The target is cytochrome c6 from Euglena gracilis.

Target sequence: GGADVFADNCSTCHVNGGNVISAGKVLSKTAIEEYLDGGYTKEAIEYQVRNGKGPMPAWEGVLSEDEIVAVTDYVYTQAGGAWANVS

Starting antibody Fv, numbered sequentially along each chain: VH: QVQLVQSGAEVKKPGSSVKVSCKASGYTFTDYYINWVRQAPGQGLEYLGIISPDGTADNYNEKFKGRVTITADKSTSTAYMELSSLRSEDTAVYYCARLDGEADEPFSFNFVWGQGTMVTVSS VL: DVVMTQSPLSLPVTLGQPASISCRSSQSLTLGGSYNLLYWFQQRPGQSPRRLIYQASNLASGVPDRFSGSGSGTDFTLKISRVEAEDVGVYYCMQLRKIPYTFGQGTKLEIK

Predicted structure:
């Protein structure tokens, strides 16, 4: 599922919803609203997963369509929940 | 110049706890994560965990998750590692290390290391 | 956890001769299809570790070019083309692909 996809691929840099490359550009709802084009929406999160941004690699063609959808849903849920206070 | 200065050596009895500090200077503390690594005498390096500079995003090596607490205080630019229920096997040099990533060279991942803190656990 | 296995664990070398250290991981260290998140460190006696190689094959700044790294996926190699007296120490591979980050056991390089 999405948690496994995140653990296998995204957590390299997004340790527990953080960001080891750019501290402060984390995966909380507040940070996503601030830094992500399109704000806190599944569509915007999915777009960034597919296309990357700066040091974040593009995952289009590397992850399957199901994996991209699953990890997008996972990030969305965690950002509003468990990662809401990450900064 | 970038420096991580750790607290001094400790001698502890089994069953007690130790808290090692790591004071950062020469850079913007909130830009970088702090890692903790230990090395028993004559042995290899062992990873303990990582903390964001504001203390809100952490991860611990599961081997130590019940006994290790890693924290950060951005107001003093200091990270801490506390290990509880000490055993003789916990005798080691404990290092803090700043994880250094580069925006224009992704995944360069350098560590800037503290000088190390010797913790000796003996009865 | 990703298990990192180094070979050999002890490496006596004659001055001026080449040295080679192998590192294998229990899982692929490839991220995004192109990055190999394998790093080599040198630890001289009494010192903190020093990065030699990043991303499997890139020489870190200030490291002599007699050091080189190669490999991908799960198999990696550190080479020293001509060992010098200052190269004595313990060499570690480290993976930063998955938390917790893990090290190989270390390879102690000695002059024989």
């Amino acid at each position: 599922g999405g948690a496994d996809v995140f653990a296998d691929n995204c957590s390299t840099c997004h340790v527990n919803g953080g960001n080891v490359i750019s501290a402060g550009k984390v995966l909380s709802k507040t940070a996503i609203e601030e830094y992500l084009d399109g704000g806190y929406t599944k569509e915007a999160i999915e777009y960034q997963v597919r296309n990357g941004k700066g040091p974040m690699p593009a995952w289009e063609g590397v992850l399957s369509e199901d994996e991209i959808v699953a990890v997008t849903d996972y990030v969305y849920t965690q950002a509003g929940g468990a990662w809401a206070n990450v900064s | 110049q970038v420096q991580l200065v750790q607290s001094g050596a400790e001698v502890k009895k089994p069953g007690s706890s130790v808290k090692v500090s790591c004071k950062a200077s020469g850079y913007t503390f909130t830009d970088y994560y702090i890692n903790w690594v230990r090395q028993a005498p004559g042995q290899g390096l062992e990873y303990l965990g990582i903390i964001s500079p504001d203390g809100t995003a952490d991860n611990y090596n599961e081997k130590f998750k019940g006994r290790v607490t890693i924290t950060a205080d951005k107001s003093t630019s200091t990270a801490y590692m506390e290990l509880s229920s000490l055993r003789s096997e916990d005798t080691a040099v404990y290092y803090c290390a700043r994880l250094d990533g580069e925006a224009d060279e992704p995944f360069s991942f350098n560590f800037v290391w503290g000088q190390g803190t010797m913790v000796t656990v003996s009865s | 956890d990703v298990v990192m296995t180094q070979s050999p664990l002890s490496l006596p070398v004659t001055l001026g001769q080449p040295a080679s250290i192998s590192c294998r991981s229990s899982q692929s260290l490839t991220l995004g299809g192109s990055y190999n998140l394998l790093y080599w460190f040198q630890q001289r006696p009494g010192q903190s570790p020093r990065r030699l190689i990043y991303q499997a094959s890139n020489l870190a700044s200030g490291v002599p070019d007699r050091f080189s790294g190669s490999g991908s996926g799960t198999d990696f190699t550190l080479k020293i083309s001509r060992v010098e007296a200052e190269d004595v120490g313990v060499y570690y591979c480290m993976q930063l692909r998955k938390i917790p980050y893990t090290f190989g056991q270390g390879t102690k390089l000695e002059i024989k």

All structures and effects described here are computed rather than measured, and real binding may differ.

## Variant 1: VL position 33

The binding outlook for VL G33->N is likely neutral. The CDR-L1 glycine has no stable contact with the target, and asparagine only grazes target G61 and V62. The added amide finds no hydrogen-bond partner there, and the starting design remains the incumbent, the best so far.

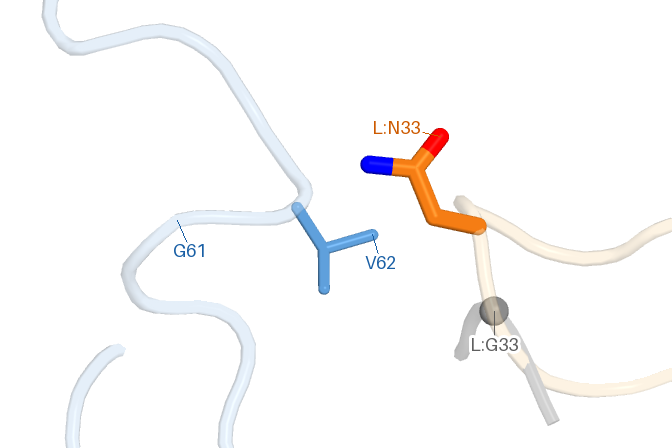
VL G33->N beside target G61 and V62, with the old residue gray, the new one orange and the target blue. Each close-up shows one of several predicted models, with close polar atoms joined by dashes; the text goes by what most predictions agree on, which may be fewer bonds.

## Variant 2: VH position 54

With VH D54->N, the binder is likely on par with the incumbent. The CDR-H2 aspartate rests against target S87 and hydrogen-bonds to it, whereas asparagine keeps the packing alone. The salt bridge from VL K98 to target D8 also disappears, suggesting that neither polar link is decisive. Aspartate stays.

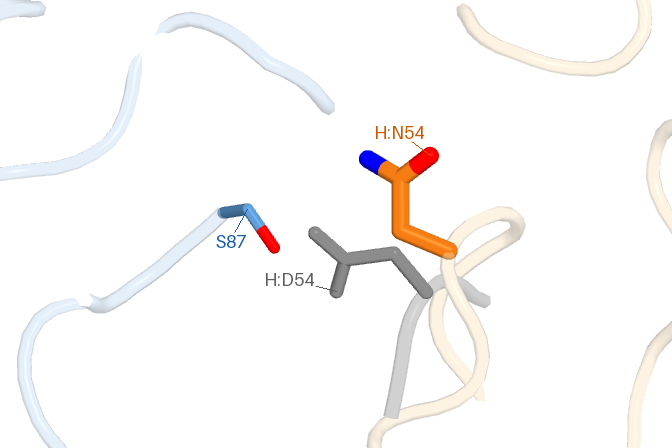
VH D54->N next to target S87.

## Variant 3: VL position 31

Checked in silico, VL L31->S looks like a wash. Leucine in CDR-L1 lies against target N9, T12 and W59, and serine trades that packing for a hydrogen bond to N9. VH F107 picks up target T12 and W59, which may compensate. Leucine is retained.

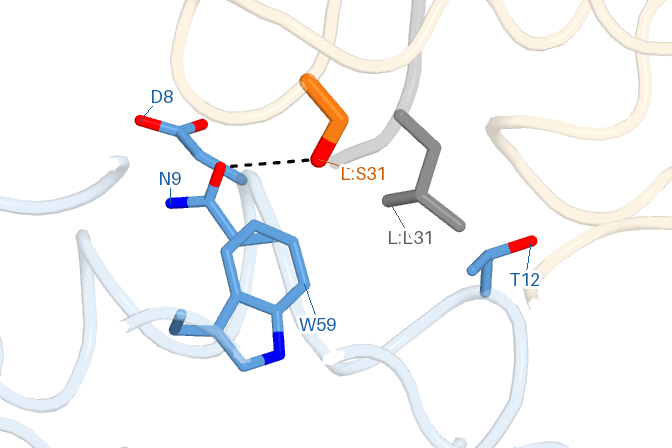
VL L31->S among target D8, N9, T12 and W59.

## Variant 4: VL position 32

VL G32->F probably leaves the binder holding the target just as tightly. Glycine only skims target W59 and V62, while phenylalanine covers both, along with P57 and A58. However, neighbouring VL L31 loses target W59, so the ring may partly displace existing packing. The mutation is not kept.

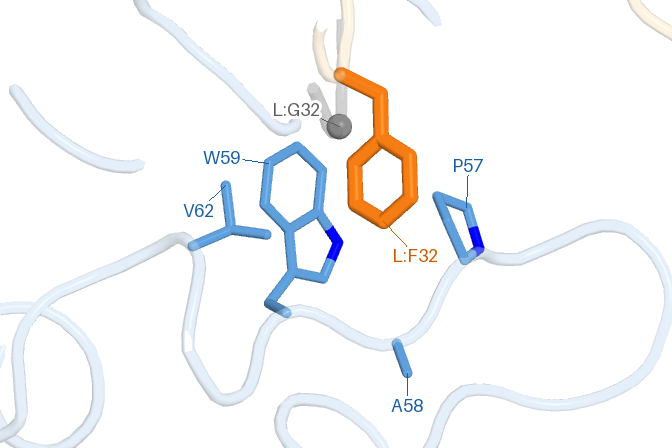
VL G32->F with target P57, A58, W59 and V62.

## Variant 5: VL position 32 again

For VL G32->A, the binding outlook is likely positive. The new methyl group settles against the rings of target P57 and W59, with no contacts lost elsewhere. A plausible reading is that alanine supplies nonpolar contact that glycine lacks, without the disturbance caused by phenylalanine. This variant becomes the incumbent.

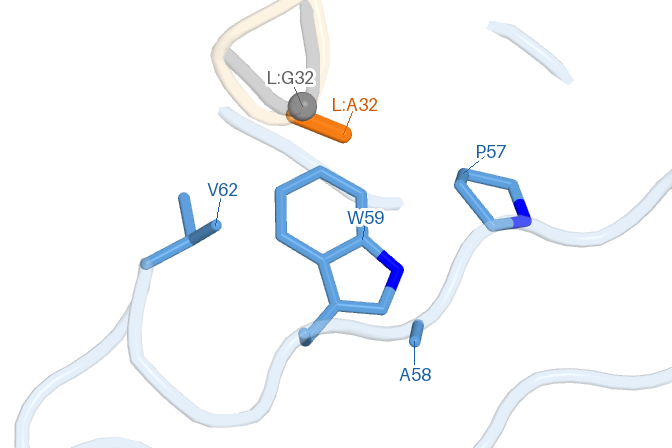
VL G32->A with target P57, A58, W59 and V62.

## Variant 6: VH position 56

VH T56->S likely gives a binder level with the incumbent. Both residues offer a hydroxyl and hydrogen-bond to the backbone of target S87. Serine, lacking the methyl group, gives up target V86, while VH E102 gains packing with target I21 and P55. Threonine stays.

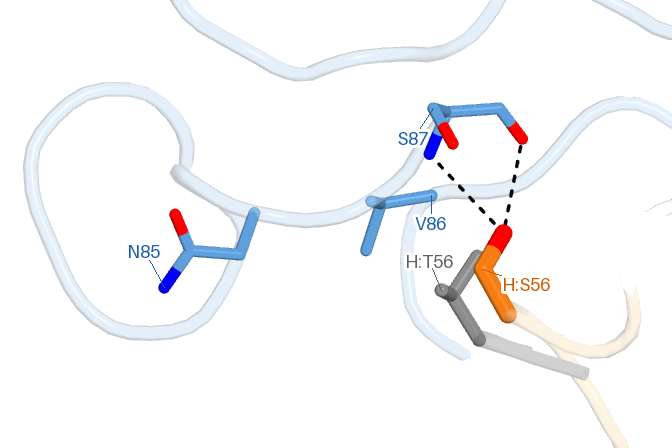
VH T56->S near target N85, V86 and S87.

## Variant 7: VH position 106

In silico, VH P106->I looks like an upgrade. Proline and isoleucine both sit against target P55, so the direct contact does not explain the gain. Elsewhere, VH E102 meets target I21, and VL L96 and VL Y101 form hydrogen bonds with target T12, although some packing on target T12, C13 and V20 is lost. Removing the proline ring may let CDR-H3 and its neighbours settle differently. The mutation joins VL A32 in the incumbent.

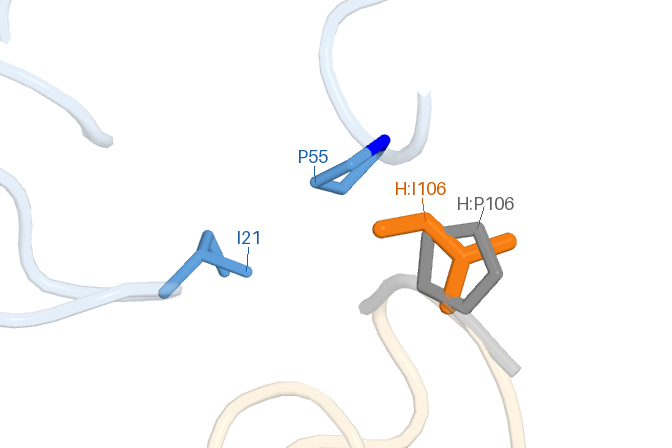
VH P106->I beside target I21 and P55.

## Variant 8: VH positions 54 and 57, VL position 97

VH D54->S + VH A57->V + VL R97->K probably leaves binding about as tight as before. VH S54 hydrogen-bonds to both the side chain and backbone of target S87, and VH V57 presses against target V15, G18 and V86, which alanine hardly reaches. VL K97 exchanges arginine's bond to the target D8 backbone for one from its own backbone to target T12.

Losses may offset these gains: VH T56 leaves target V86, and VL L96 drops its bond to target T12. The incumbent stands.

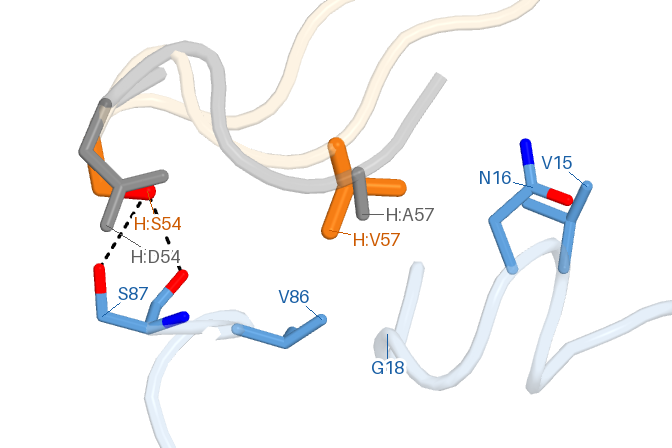
VH D54->S + VH A57->V with target V15, N16, G18, V86 and S87.

## Variant 9: VH positions 54 and 56, VL position 97

The predicted effect of VH D54->S + VH T56->S + VL R97->K is neutral. Both serines hydrogen-bond to target S87, but VH S56 lacks threonine's contact with target V86. VL K97 again bonds to target T12 in place of D8. Small hydroxyl side chains seem adequate at the target's C-terminus, but the set offers no advantage and is not adopted.

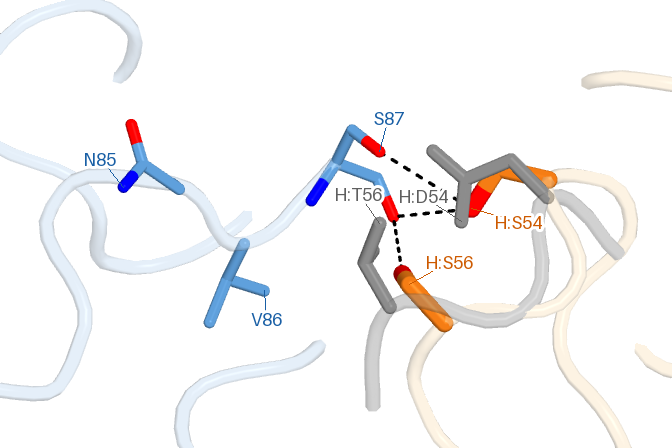
VH D54->S + VH T56->S near target N85, V86 and S87.

## Variant 10: VH position 56 again

VH T56->S, now alongside VH I106, is again likely on par with the incumbent. This time serine preserves both the packing on target V86 and the bond to the S87 backbone. The outcome is similar with or without the V86 contact, so that packing probably contributes little. Threonine remains.

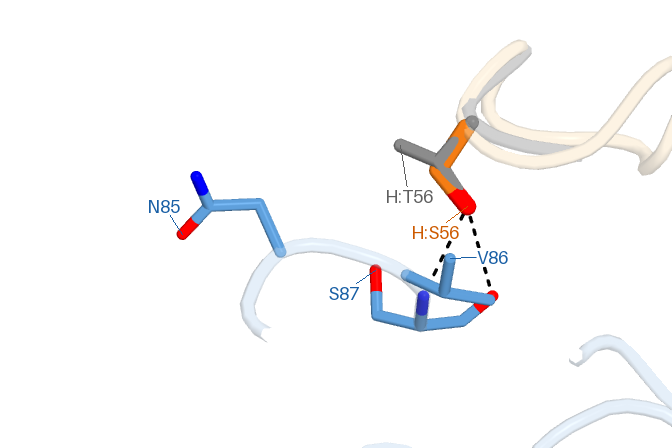
VH T56->S beside target N85, V86 and S87.

## Variant 11: VH position 58

Modelled on its own, VH D58->N appears to make little difference. Aspartate only brushes target V15 and N16, whereas asparagine bonds to N16 through its backbone, an interaction that needs no particular side chain. The loss of the bond between VL L96 and target T12 may cancel any benefit. The incumbent is unchanged.

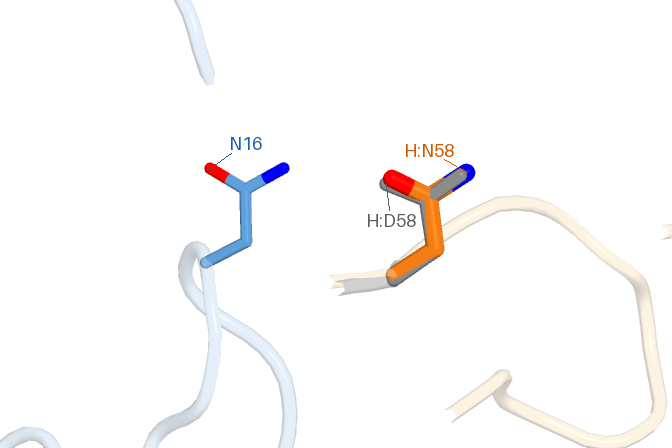
VH D58->N next to target N16.

## Variant 12: VH position 31

VH D31->I probably leaves the binder holding the target far less tightly. Isoleucine in CDR-H1 makes fuller contact with target A23 than aspartate does, which alone cannot explain the decline. However, VH Y33 shifts its packing from target N19 and A23 to V15, and VH D54 loses its hydrogen bond to target S87. A branched hydrophobe at this edge may push VH out of register. Aspartate stays.

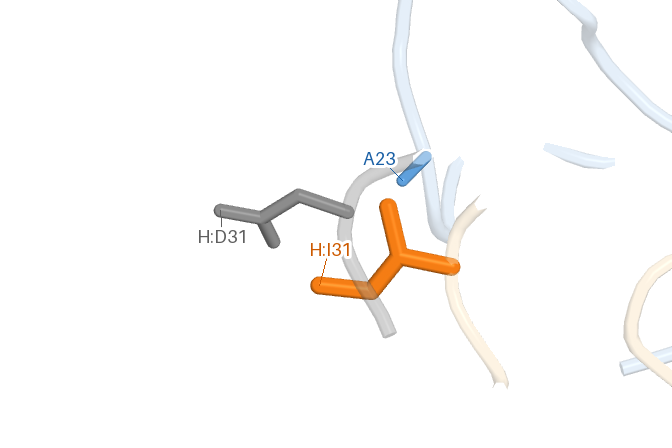
VH D31->I beside target A23.

## Variant 13: VH positions 33 and 56, VL position 33

The predicted binding outlook for VH Y33->T + VH T56->V + VL G33->W is strongly negative. VH Y33 spans target N19, V20 and A23 and bonds to the N19 backbone, while the shorter threonine packs and bonds only at V20. VH V56 has no hydroxyl for the target S87 backbone and also slips off V86. VL W33 gains packing and a hydrogen bond at target V62, but adjacent VL A32 loses target P57.

Any of these mutations could contribute, and their effects cannot be separated. None is carried forward.

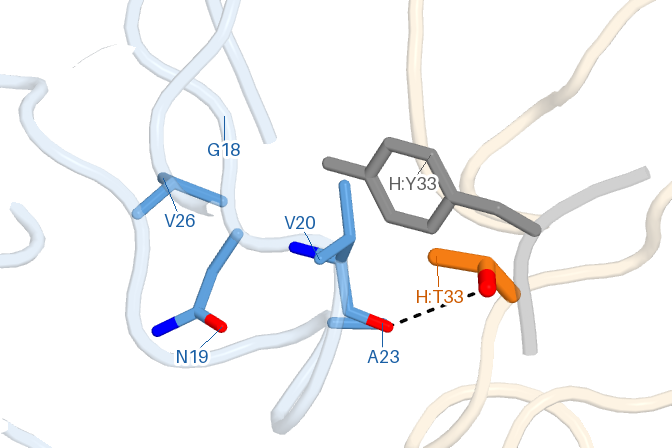
VH Y33->T among target G18, N19, V20, A23 and V26.

## Variant 14: VH positions 58 and 102, VL position 97

VH D58->T + VH E102->D + VL R97->K likely makes a better binder than the incumbent. VH T58 bonds through its backbone to target N16, the shorter VH D102 withdraws from target I21, and VL K97 keeps arginine's bond to the target D8 backbone. Nonpolar packing is redistributed: VH I50, A103 and I106 gain target V15, P55 and I21 respectively, while VH Y33 loses target A23 and VH F107 loses target I21.

This repacking may underlie the gain, but no single mutation can be credited, and both the N16 bond and VL K97 also occur in neutral variants. All three mutations are kept.

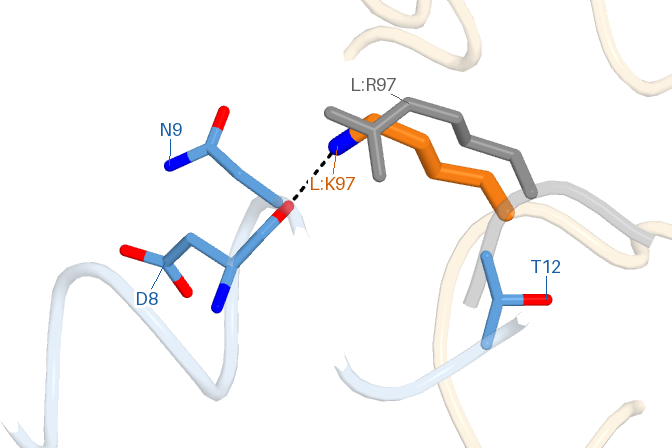
VL R97->K with target D8, N9 and T12.

## What the predictions favor

The best design overall is variant 14, which carries VH D58->T + VH E102->D + VH P106->I + VL G32->A + VL R97->K. It is predicted to be a far better binder than the start, and its interface is modelled with confidence.

Final sequence: VH: QVQLVQSGAEVKKPGSSVKVSCKASGYTFTDYYINWVRQAPGQGLEYLGIISPDGTATNYNEKFKGRVTITADKSTSTAYMELSSLRSEDTAVYYCARLDGDADEIFSFNFVWGQGTMVTVSS VL: DVVMTQSPLSLPVTLGQPASISCRSSQSLTLAGSYNLLYWFQQRPGQSPRRLIYQASNLASGVPDRFSGSGSGTDFTLKISRVEAEDVGVYYCMQLKKIPYTFGQGTKLEIK

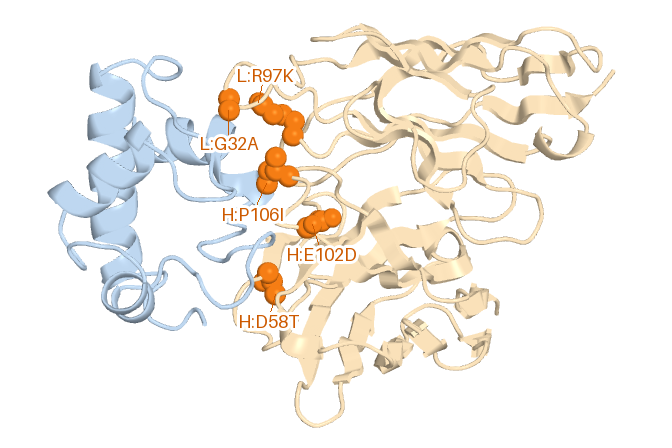
The final complex, with the target pale blue, the binder pale orange and the side chains that differ from the start as orange spheres.

The predictions favor nonpolar side chains of fitting size on the target's exposed hydrophobic loops. The clearest cases are alanine at VL 32, against target P57 and W59, and isoleucine at VH 106, against target I21 and P55. Aromatic VH Y33 covers target N19 and V20, while VH L99, F107 and F109 extend the packing over target C13, V20 and I21. VH I50 and VL I99 meet target V15.

Around this packing, the favored design places polar groups. VH D54 and a hydroxyl at VH 56 bond to target S87, VL K97 and K98 engage target D8, and VL Y101 and the VL L96 backbone bond to target T12. Several of these positions tolerate conservative changes. VH T58, VH D102 and VL K97 are supported only as a set.

The predictions argue against isoleucine at VH 31, and against removing the VH Y33 ring and VH T56 hydroxyl while adding tryptophan at VL 33. Extra bulk, such as phenylalanine at VL 32, can add contact without improving predicted binding, so a new contact is best judged together with what its neighbours lose.